Mutating a minibinder against a Pseudonocardiaceae recombinase

The target was a recombinase family protein from Pseudonocardiaceae, possibly a single domain of it.

Target sequence: MSNNYAPQSDPAPHTSRTRVAVYLAGTGITTAIRACLSAHPTWRQIKRTYRDPQPGPLATRPELRRALSDARAGEFDLLLVHSASQVSRNLNELSEILTELDDAGVAFRLATESHFDATSITGLMVTRLMAAFAQYEQEHREQVRRERARRAVR

Starting minibinder, 76 residues: SKVYEKELKKLAKKAMKLLKKLQKAGGKSEEEYEKLYKKLKKAIRKYKVVYIFFLFPKDDDDDGEKELKEFLKKER

Here is the predicted structure of the unmutated complex.
Amino acid sequence: MSNNYAPQSDPAPHTSRTRVAVYLAGTGITTAIRACLSAHPTWRQIKRTYRDPQPGPLATRPELRRALSDARAGEFDLLLVHSASQVSRNLNELSEILTELDDAGVAFRLATESHFDATSITGLMVTRLMAAFAQYEQEHREQVRRERARRAVR
Amino acid sequence: SKVYEKELKKLAKKAMKLLKKLQKAGGKSEEEYEKLYKKLKKAIRKYKVVYIFFLFPKDDDDDGEKELKEFLKKER
């Protein structure tokens, strides 16, 4: 496992902590999750953990669907999952899930995999690109939070 | 695997081009800024999805290349 510091994740502000929700499909997969949480001291796991009995199509995973709904409601800032197979083995489904999280201003991380290979030229370029993009992502997340707060007043 | 590596390079280059445009758009219209932001975010998301499947490919299934091409073509 190379680098878990994804550039798309904002540096934690001194005054706030990242609220992390964990999604699990199946059993025997929590060791990597706990290791990942321990490696990020500015993260705080929320009380709810989303668990489905096994991986499968999104229609058969009510807890994942609930996690996506709670993300839209602003209940957490990051969804942590063990591995890609826990989310989807379908490119389009995974992309749609990530799109929903992006729209909600919620980050996505895999506990067992890096999203980039920092040792390759392409991976280094993407790492630097994402670091430069982080400012724009923070502004977008603030916009999403303002929109959510405005709707809640109504 | 070599198909995935090629597509990752393409996506990375596209994302870098979009980032440069976004950096230059700071003094332009809010609509142009939002359009570039969404395009860049989408390119980065596609990179992440393809990278994840590159690390954990389906078995020796050539259907993976067809699925990848369809994803890159039709995914918004």
């Amino acid at each position: 496992m190379s680098n878990n510091y994804a550039p798309q994740s904002d540096p934690a502000p001194h005054t706030s902590r990242t609220r992390v929700a964990v999604y699990l499909a199946g059993t025997g997969i929590t060791t990597a999750i706990r290791a990942c949480l321990s490696a990020h001291p500015t993260w705080r796991q929320i009380k709810r953990t989303y668990r489905d009995p096994q991986p499968g199509p999104l229609a058969t995973r009510p807890e994942l669907r609930r996690a996506l709904s709670d993300a839209r409601a602003g209940e957490f800032d990051l969804l942590l999952v063990h591995s890609a197979s826990q989310v989807s083995r379908n490119l389009n489904e995974l992309s749609e899930i990530l799109t929903e999280l992006d729209d909600a201003g919620v980050a996505f991380r895999l506990a067992t995999e890096s999203h980039f290979d920092a040792t390759s030229i392409t991976g280094l370029m993407v790492t630097r690109l994402m670091a430069a993009f982080a400012q724009y992502e923070q502004e977008h997340r603030e916009q999403v939070r303002r929109e959510r707060a405005r709707r809640a007043v109504r | 695997s070599k198909v995935y590596e090629k597509e990752l390079k393409k996506l990375a280059k596209k994302a870098m081009k979009l980032l440069k445009k976004l950096q230059k758009a700071g003094g332009k219209s809010e609509e142009e800024y939002e359009k570039l932001y969404k395009k860049l975010k989408k390119a980065i998301r596609k990179y992440k999805v393809v990278y994840i499947f590159f690390l954990f490919p389906k078995d020796d299934d050539d259907d993976g290349e067809k699925e990848l091409k369809e994803f890159l073509k039709k995914e918004r």

Every structure and outcome here was predicted by a model, not measured in an experiment.

In round 1, I52L was introduced into the starting design and produced no net change in predicted binding. The isoleucine, on the binder's second helix, had sat among the target's A84, L94 and L110. Leucine kept those neighbours and also reached L98, although binder K41 lost its salt bridges. This hydrophobic patch seemed to accept either shape of side chain, and the starting design remained the running best.

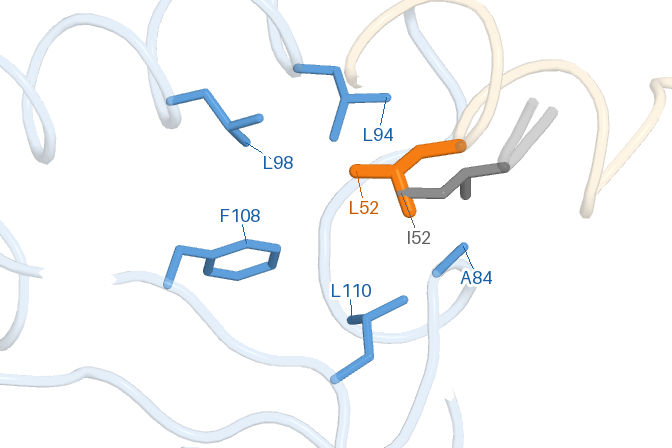
I52L beside target A84, L94, L98, F108 and L110, with the old side chain in gray, the new one in orange and target residues in blue. In every panel, a dashed line is a polar contact in that particular model; the text goes by what most predictions agree on, which may be fewer bonds.

Round 2's mutation, E34K, seemed not to matter for modelled binding. The glutamate, early in the second helix, had only grazed target Q143, and the lysine found no lasting partner. Reversing the charge probably meant little because neither residue formed a salt bridge with the target. The mutation was not kept.

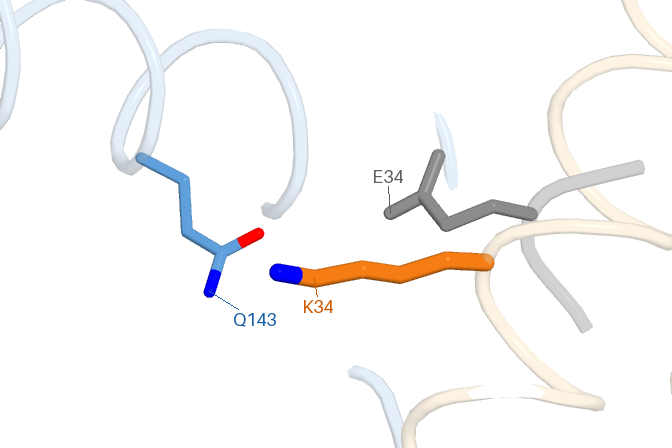
E34K, shown with target Q143.

Round 3 tried K48R, and predicted binding rose. The lysine, on the second helix, had leaned against target M130, whereas arginine made a hydrogen bond to the backbone of target F108. Binder K58 also gained one to the backbone of target R89. Arginine ends in a broad, flat group rich in hydrogen bond donors, which plausibly let it engage a backbone oxygen that lysine had not. K48R was carried forward.

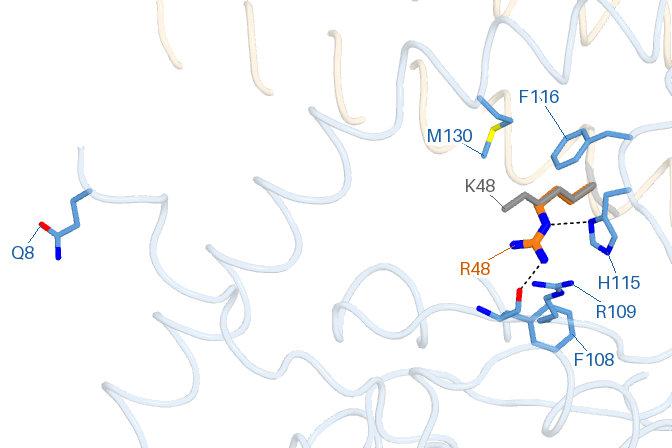
K48R among target Q8, F108, R109, H115, F116 and M130.

Carrying G26H in round 4, the binder was predicted to attach about as firmly as the running best. The glycine, in the loop after the first helix, had made no consistent contact. Histidine lay against target Y136 and hydrogen bonded to target E139. The added contacts brought no clear benefit, perhaps because giving up a flexible glycine in a loop had its own cost. Glycine stayed.

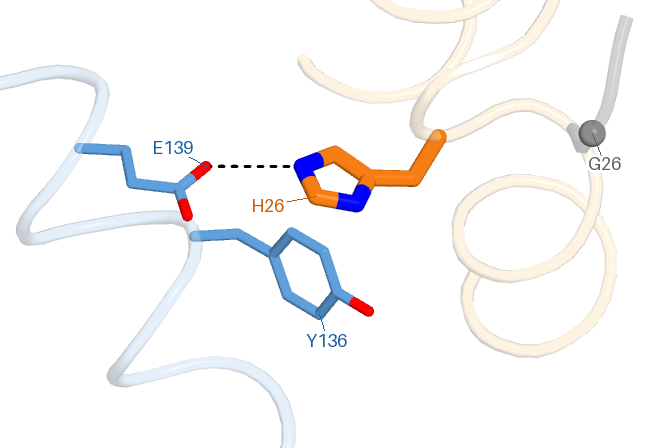
G26H near target Y136 and E139, with the old binder laid onto the new pose.

In round 5, E34I rendered the design a weaker binder in the model. The glutamate had brushed target H140, while isoleucine had no regular partner. Binder L22 lost touch with target F133, and binder K41 lost its salt bridge to target D102, but both had also happened with the harmless E34K, so the contacts did not explain the drop. This position may simply have preferred a charged, helix-friendly residue to a branched, greasy one. The mutation was discarded.

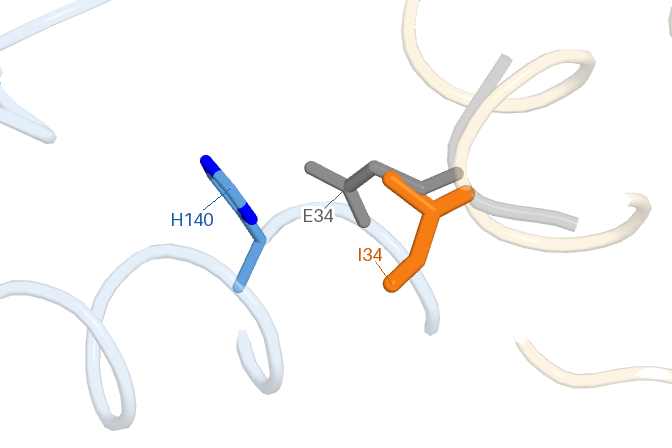
E34I, shown with target H140.

Predicted binding after L22I, in round 6, appeared unchanged. The leucine, on the first helix, had touched the target's F133 and Y136, and isoleucine kept only Y136. Either residue offers a hydrophobic surface to an aromatic ring, and reaching F133 from here was apparently dispensable. The running best kept its leucine.

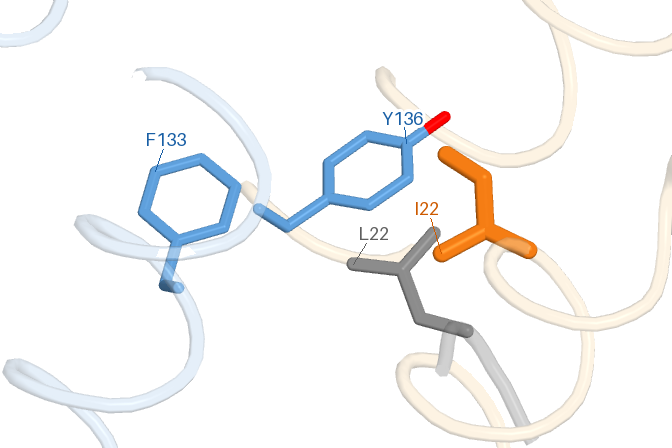
L22I beside target F133 and Y136.

Introduced into the running best in round 7, Y37T produced a loss in predicted binding. From the second helix, the tyrosine had spanned the target's F133, Y136 and H140, and had hydrogen bonded to that histidine. Threonine reached only F133. Nearby binder residues picked up new contacts, but these seemed a poor substitute for a large ring lying across an aromatic patch. The tyrosine was retained.

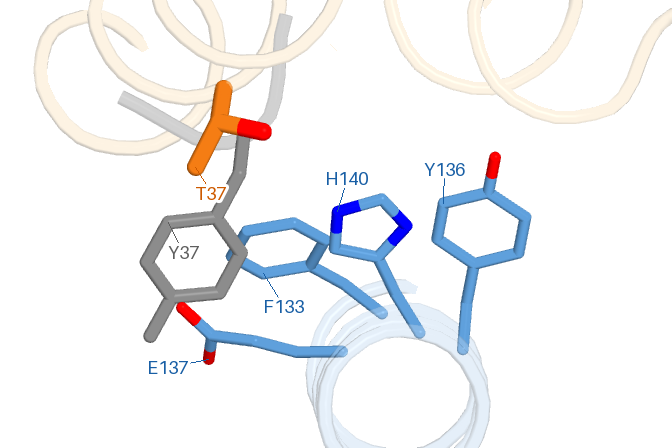
Y37T with target F133, Y136, E137 and H140.

V50K, in round 8, seemed to hurt predicted binding badly. The valine, on the second helix, had made only glancing contact with target L91. With lysine there, the model could not place the binder with confidence, so there were no new contacts to compare. One possibility was that the valine supported the binder's own fold, in a spot that could not accommodate a charge. The mutation was dropped.

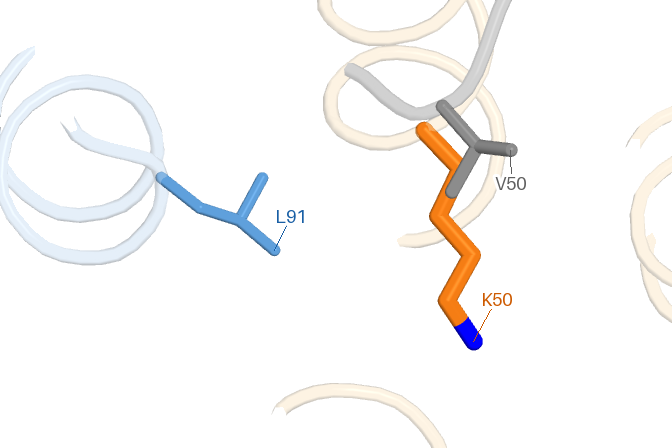
V50K, shown with target L91.

Round 9 tried I44H, and binding held steady, according to the model. The isoleucine, midway along the second helix, had rested against the target's L129 and F133. Histidine kept only F133, and binder L19, L22 and Y33 also lost contacts, while binder F56 gained target T112. The contacts did not explain why these losses were tolerated. Isoleucine stayed in the running best.

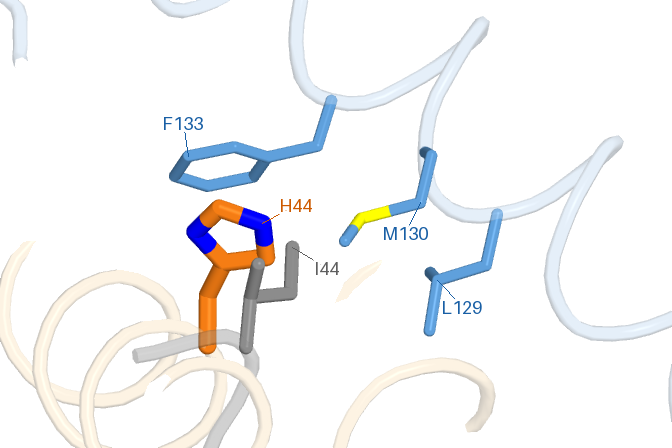
I44H beside target L129, M130 and F133.

With L55H in round 10, the binder was expected to attach less firmly. Neither residue, at the end of the second helix, kept up a contact with the target, so the effect was probably indirect. Around the mutation, binder F53 left target L94, binder K58 lost its hydrogen bond to the backbone of target R89, and binder F56 settled against the target's S85 and R89. A more polar residue may have disturbed how the helix led into the following loop. It was not kept.

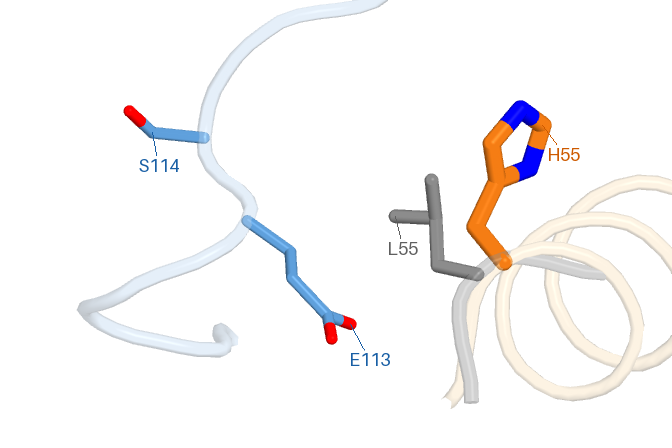
L55H, shown with target E113 and S114.

In round 11, R48V made the design a far weaker binder, as modelled. Valine touched target L98, but its side chain could not replace the arginine's hydrogen bond to the backbone of target F108. Binder K41 also lost its salt bridge to target E137. Together with round 3, this suggested that position 48 rewarded length and a hydrogen bonding tip, for which a small hydrophobic contact was no replacement. Arginine stayed.

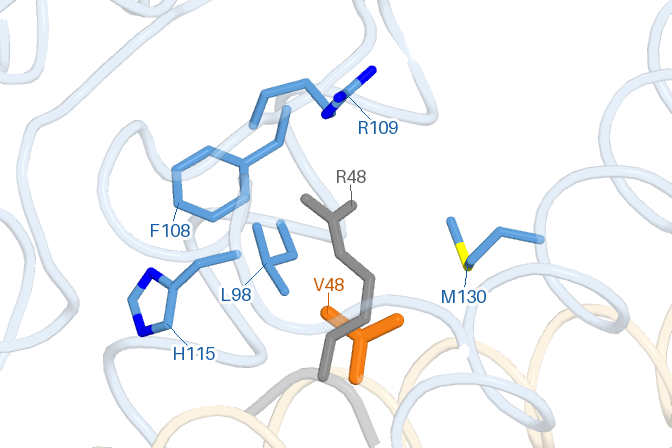
R48V among target L98, F108, R109, H115 and M130.

Computed binding after L68E, in round 12, appeared reduced. The leucine, on the third helix, had lain against target L91, and glutamate still did. However, neighbouring binder E67 lost both its contact with L91 and its hydrogen bond to that residue's backbone. A carboxylate is a poor partner for leucine, and a second negative charge next to E67 may have pushed it out of place. The mutation was set aside.

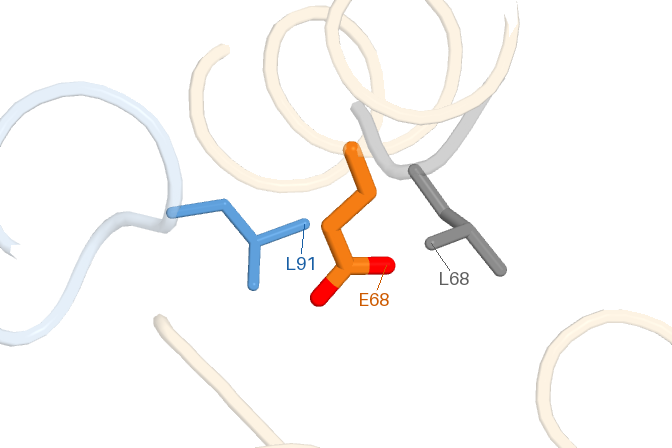
L68E beside target L91.

Round 13 introduced K41R into the running best and produced a gain in predicted binding. The lysine, on the second helix, had touched the target's D102 and F133 and formed salt bridges with its D102 and E137. Arginine stayed against D102 and F133, but made its salt bridge with target D103 and added a hydrogen bond to target H140. A positive charge suited these acidic surroundings, and arginine's wider tip probably made it better at linking the polar groups there. K41R was carried forward alongside K48R.

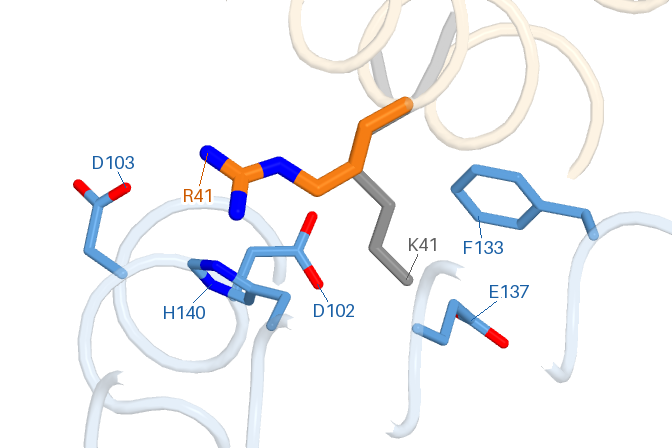
K41R among target D102, D103, F133, E137 and H140.

F56T, in round 14, seemed to help binding in the model. In the running best, this phenylalanine in the loop after the second helix had no stable hold on the target. The smaller threonine tucked against the target's A84 and R89. Farther away, binder Y37 gained a hydrogen bond to the backbone of target Y136, and binder R41 moved its salt bridge from target D103 to D102. Less bulk in the loop may have let the whole helix settle more snugly. F56T joined the running best.

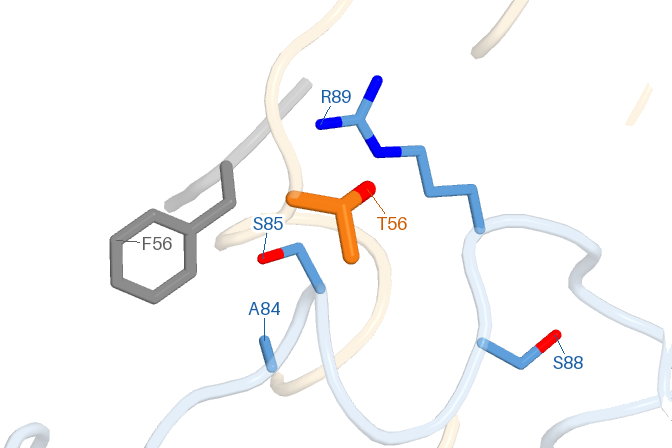
F56T with target A84, S85, S88 and R89.

Round 15 tried A12L, and predicted binding dropped. The alanine, on the first helix, had skimmed the target's T122, M125, V126 and L129. Leucine made fuller contact with M125 and V126, but binder R48 came away from target M130. Although the hydrophobic chemistry matched, the larger side chain may have acted as a wedge in a gap sized for alanine. Alanine was retained.

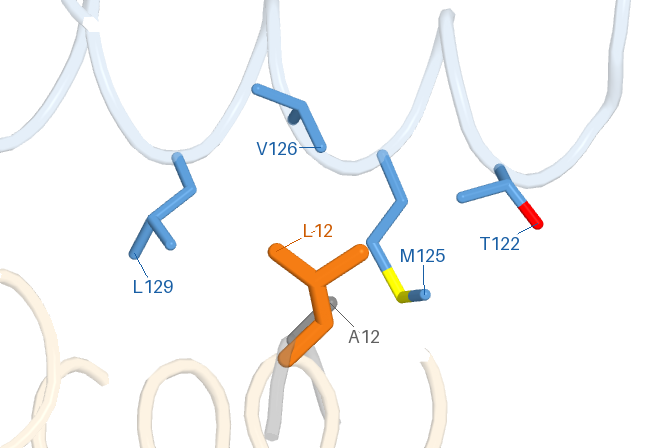
A12L facing target T122, M125, V126 and L129.

Carrying I44M in round 16, the binder was predicted to hold the target less firmly. Methionine touched the same target residues as the isoleucine now did: L129, M130 and F133. Elsewhere, binder R41 lost its hydrogen bond to target H140, and binder R48 lost contact with target M130, which binder Y47 picked up. The cost may have come from unsettling the arginines on either side. The mutation was not carried forward.

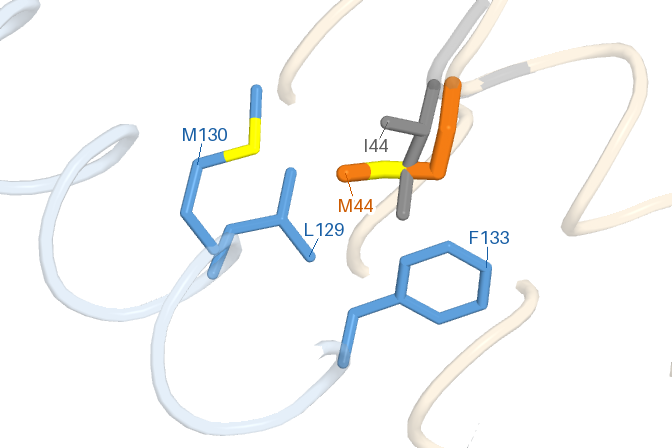
I44M beside target L129, M130 and F133.

In round 17, L68S rendered the binder much less potent in predicted binding. Where leucine had sat squarely against target L91, serine hardly reached it. Glutamate, which kept that contact in round 12, had done less harm, though in an earlier design. Both results suggested that this position needed enough hydrocarbon to cover L91. Leucine stayed.

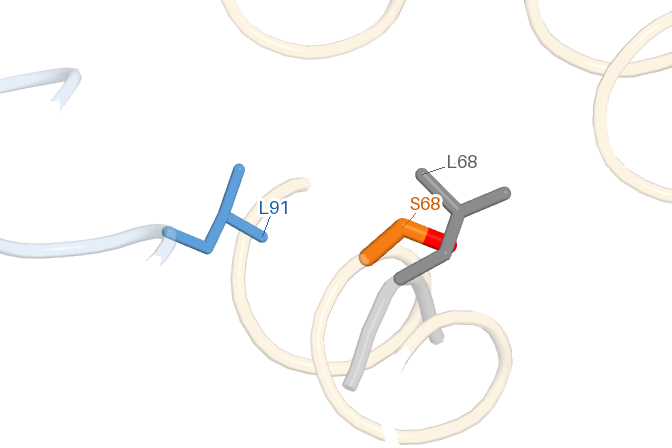
L68S, shown with target L91.

Modelled binding after I44L, in round 18, appeared reduced. Leucine kept the target's L129 and F133 but lost M130. Binder Y37 also gave up its hydrogen bond to the backbone of target Y136, and binder R41 no longer lay against target H140. As with methionine, the neighbours' contacts suffered, hinting that isoleucine's shape helped position them. Histidine had been tolerated before K41R and F56T arrived, so that preference may have depended on the surrounding design. The mutation was discarded.

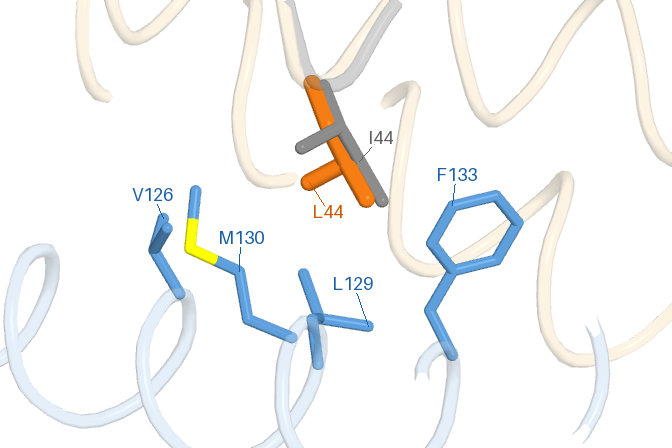
I44L with target V126, L129, M130 and F133.

The best design overall was the one from round 14, carrying K41R, K48R and F56T. It was predicted to bind far better than the starting design, and its interface was modelled with confidence.

Final sequence: SKVYEKELKKLAKKAMKLLKKLQKAGGKSEEEYEKLYKKLRKAIRKYRVVYIFFLTPKDDDDDGEKELKEFLKKER

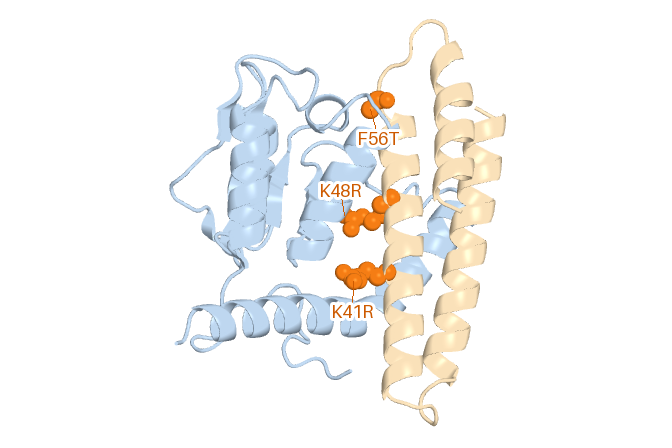
The whole final complex, with the target in pale blue, the binder in pale orange and the side chains that differ from the start as orange spheres.

Against this target, the predictions favored a long helix laid across two largely hydrophobic patches. Binder Y37, L40 and I44 covered the area around target F133, flanked by binder M16, L19, L22 and Y33. Binder V49, I52 and F53 covered the area around the target's L91, L94 and L110, while binder Y47 and Y51 met target F116. Among the positions tested, the model preferred a large aromatic residue at 37, isoleucine or leucine at 52, and leucine at 68 to cover target L91. In the final design it also preferred isoleucine at 44 to methionine or leucine.

Beside these patches, the predictions favored arginine at binder position 41, facing the target's D102 and H140, and at 48, reaching the backbone of target F108. At loop position 56, compact threonine did better than phenylalanine. They weighed against short replacements at binder positions 37, 48 and 68, lysine at 50, glutamate at 68 and extra bulk at 12. They also penalized isoleucine at 34 and histidine at 55, so even positions with little direct contact were not free to change.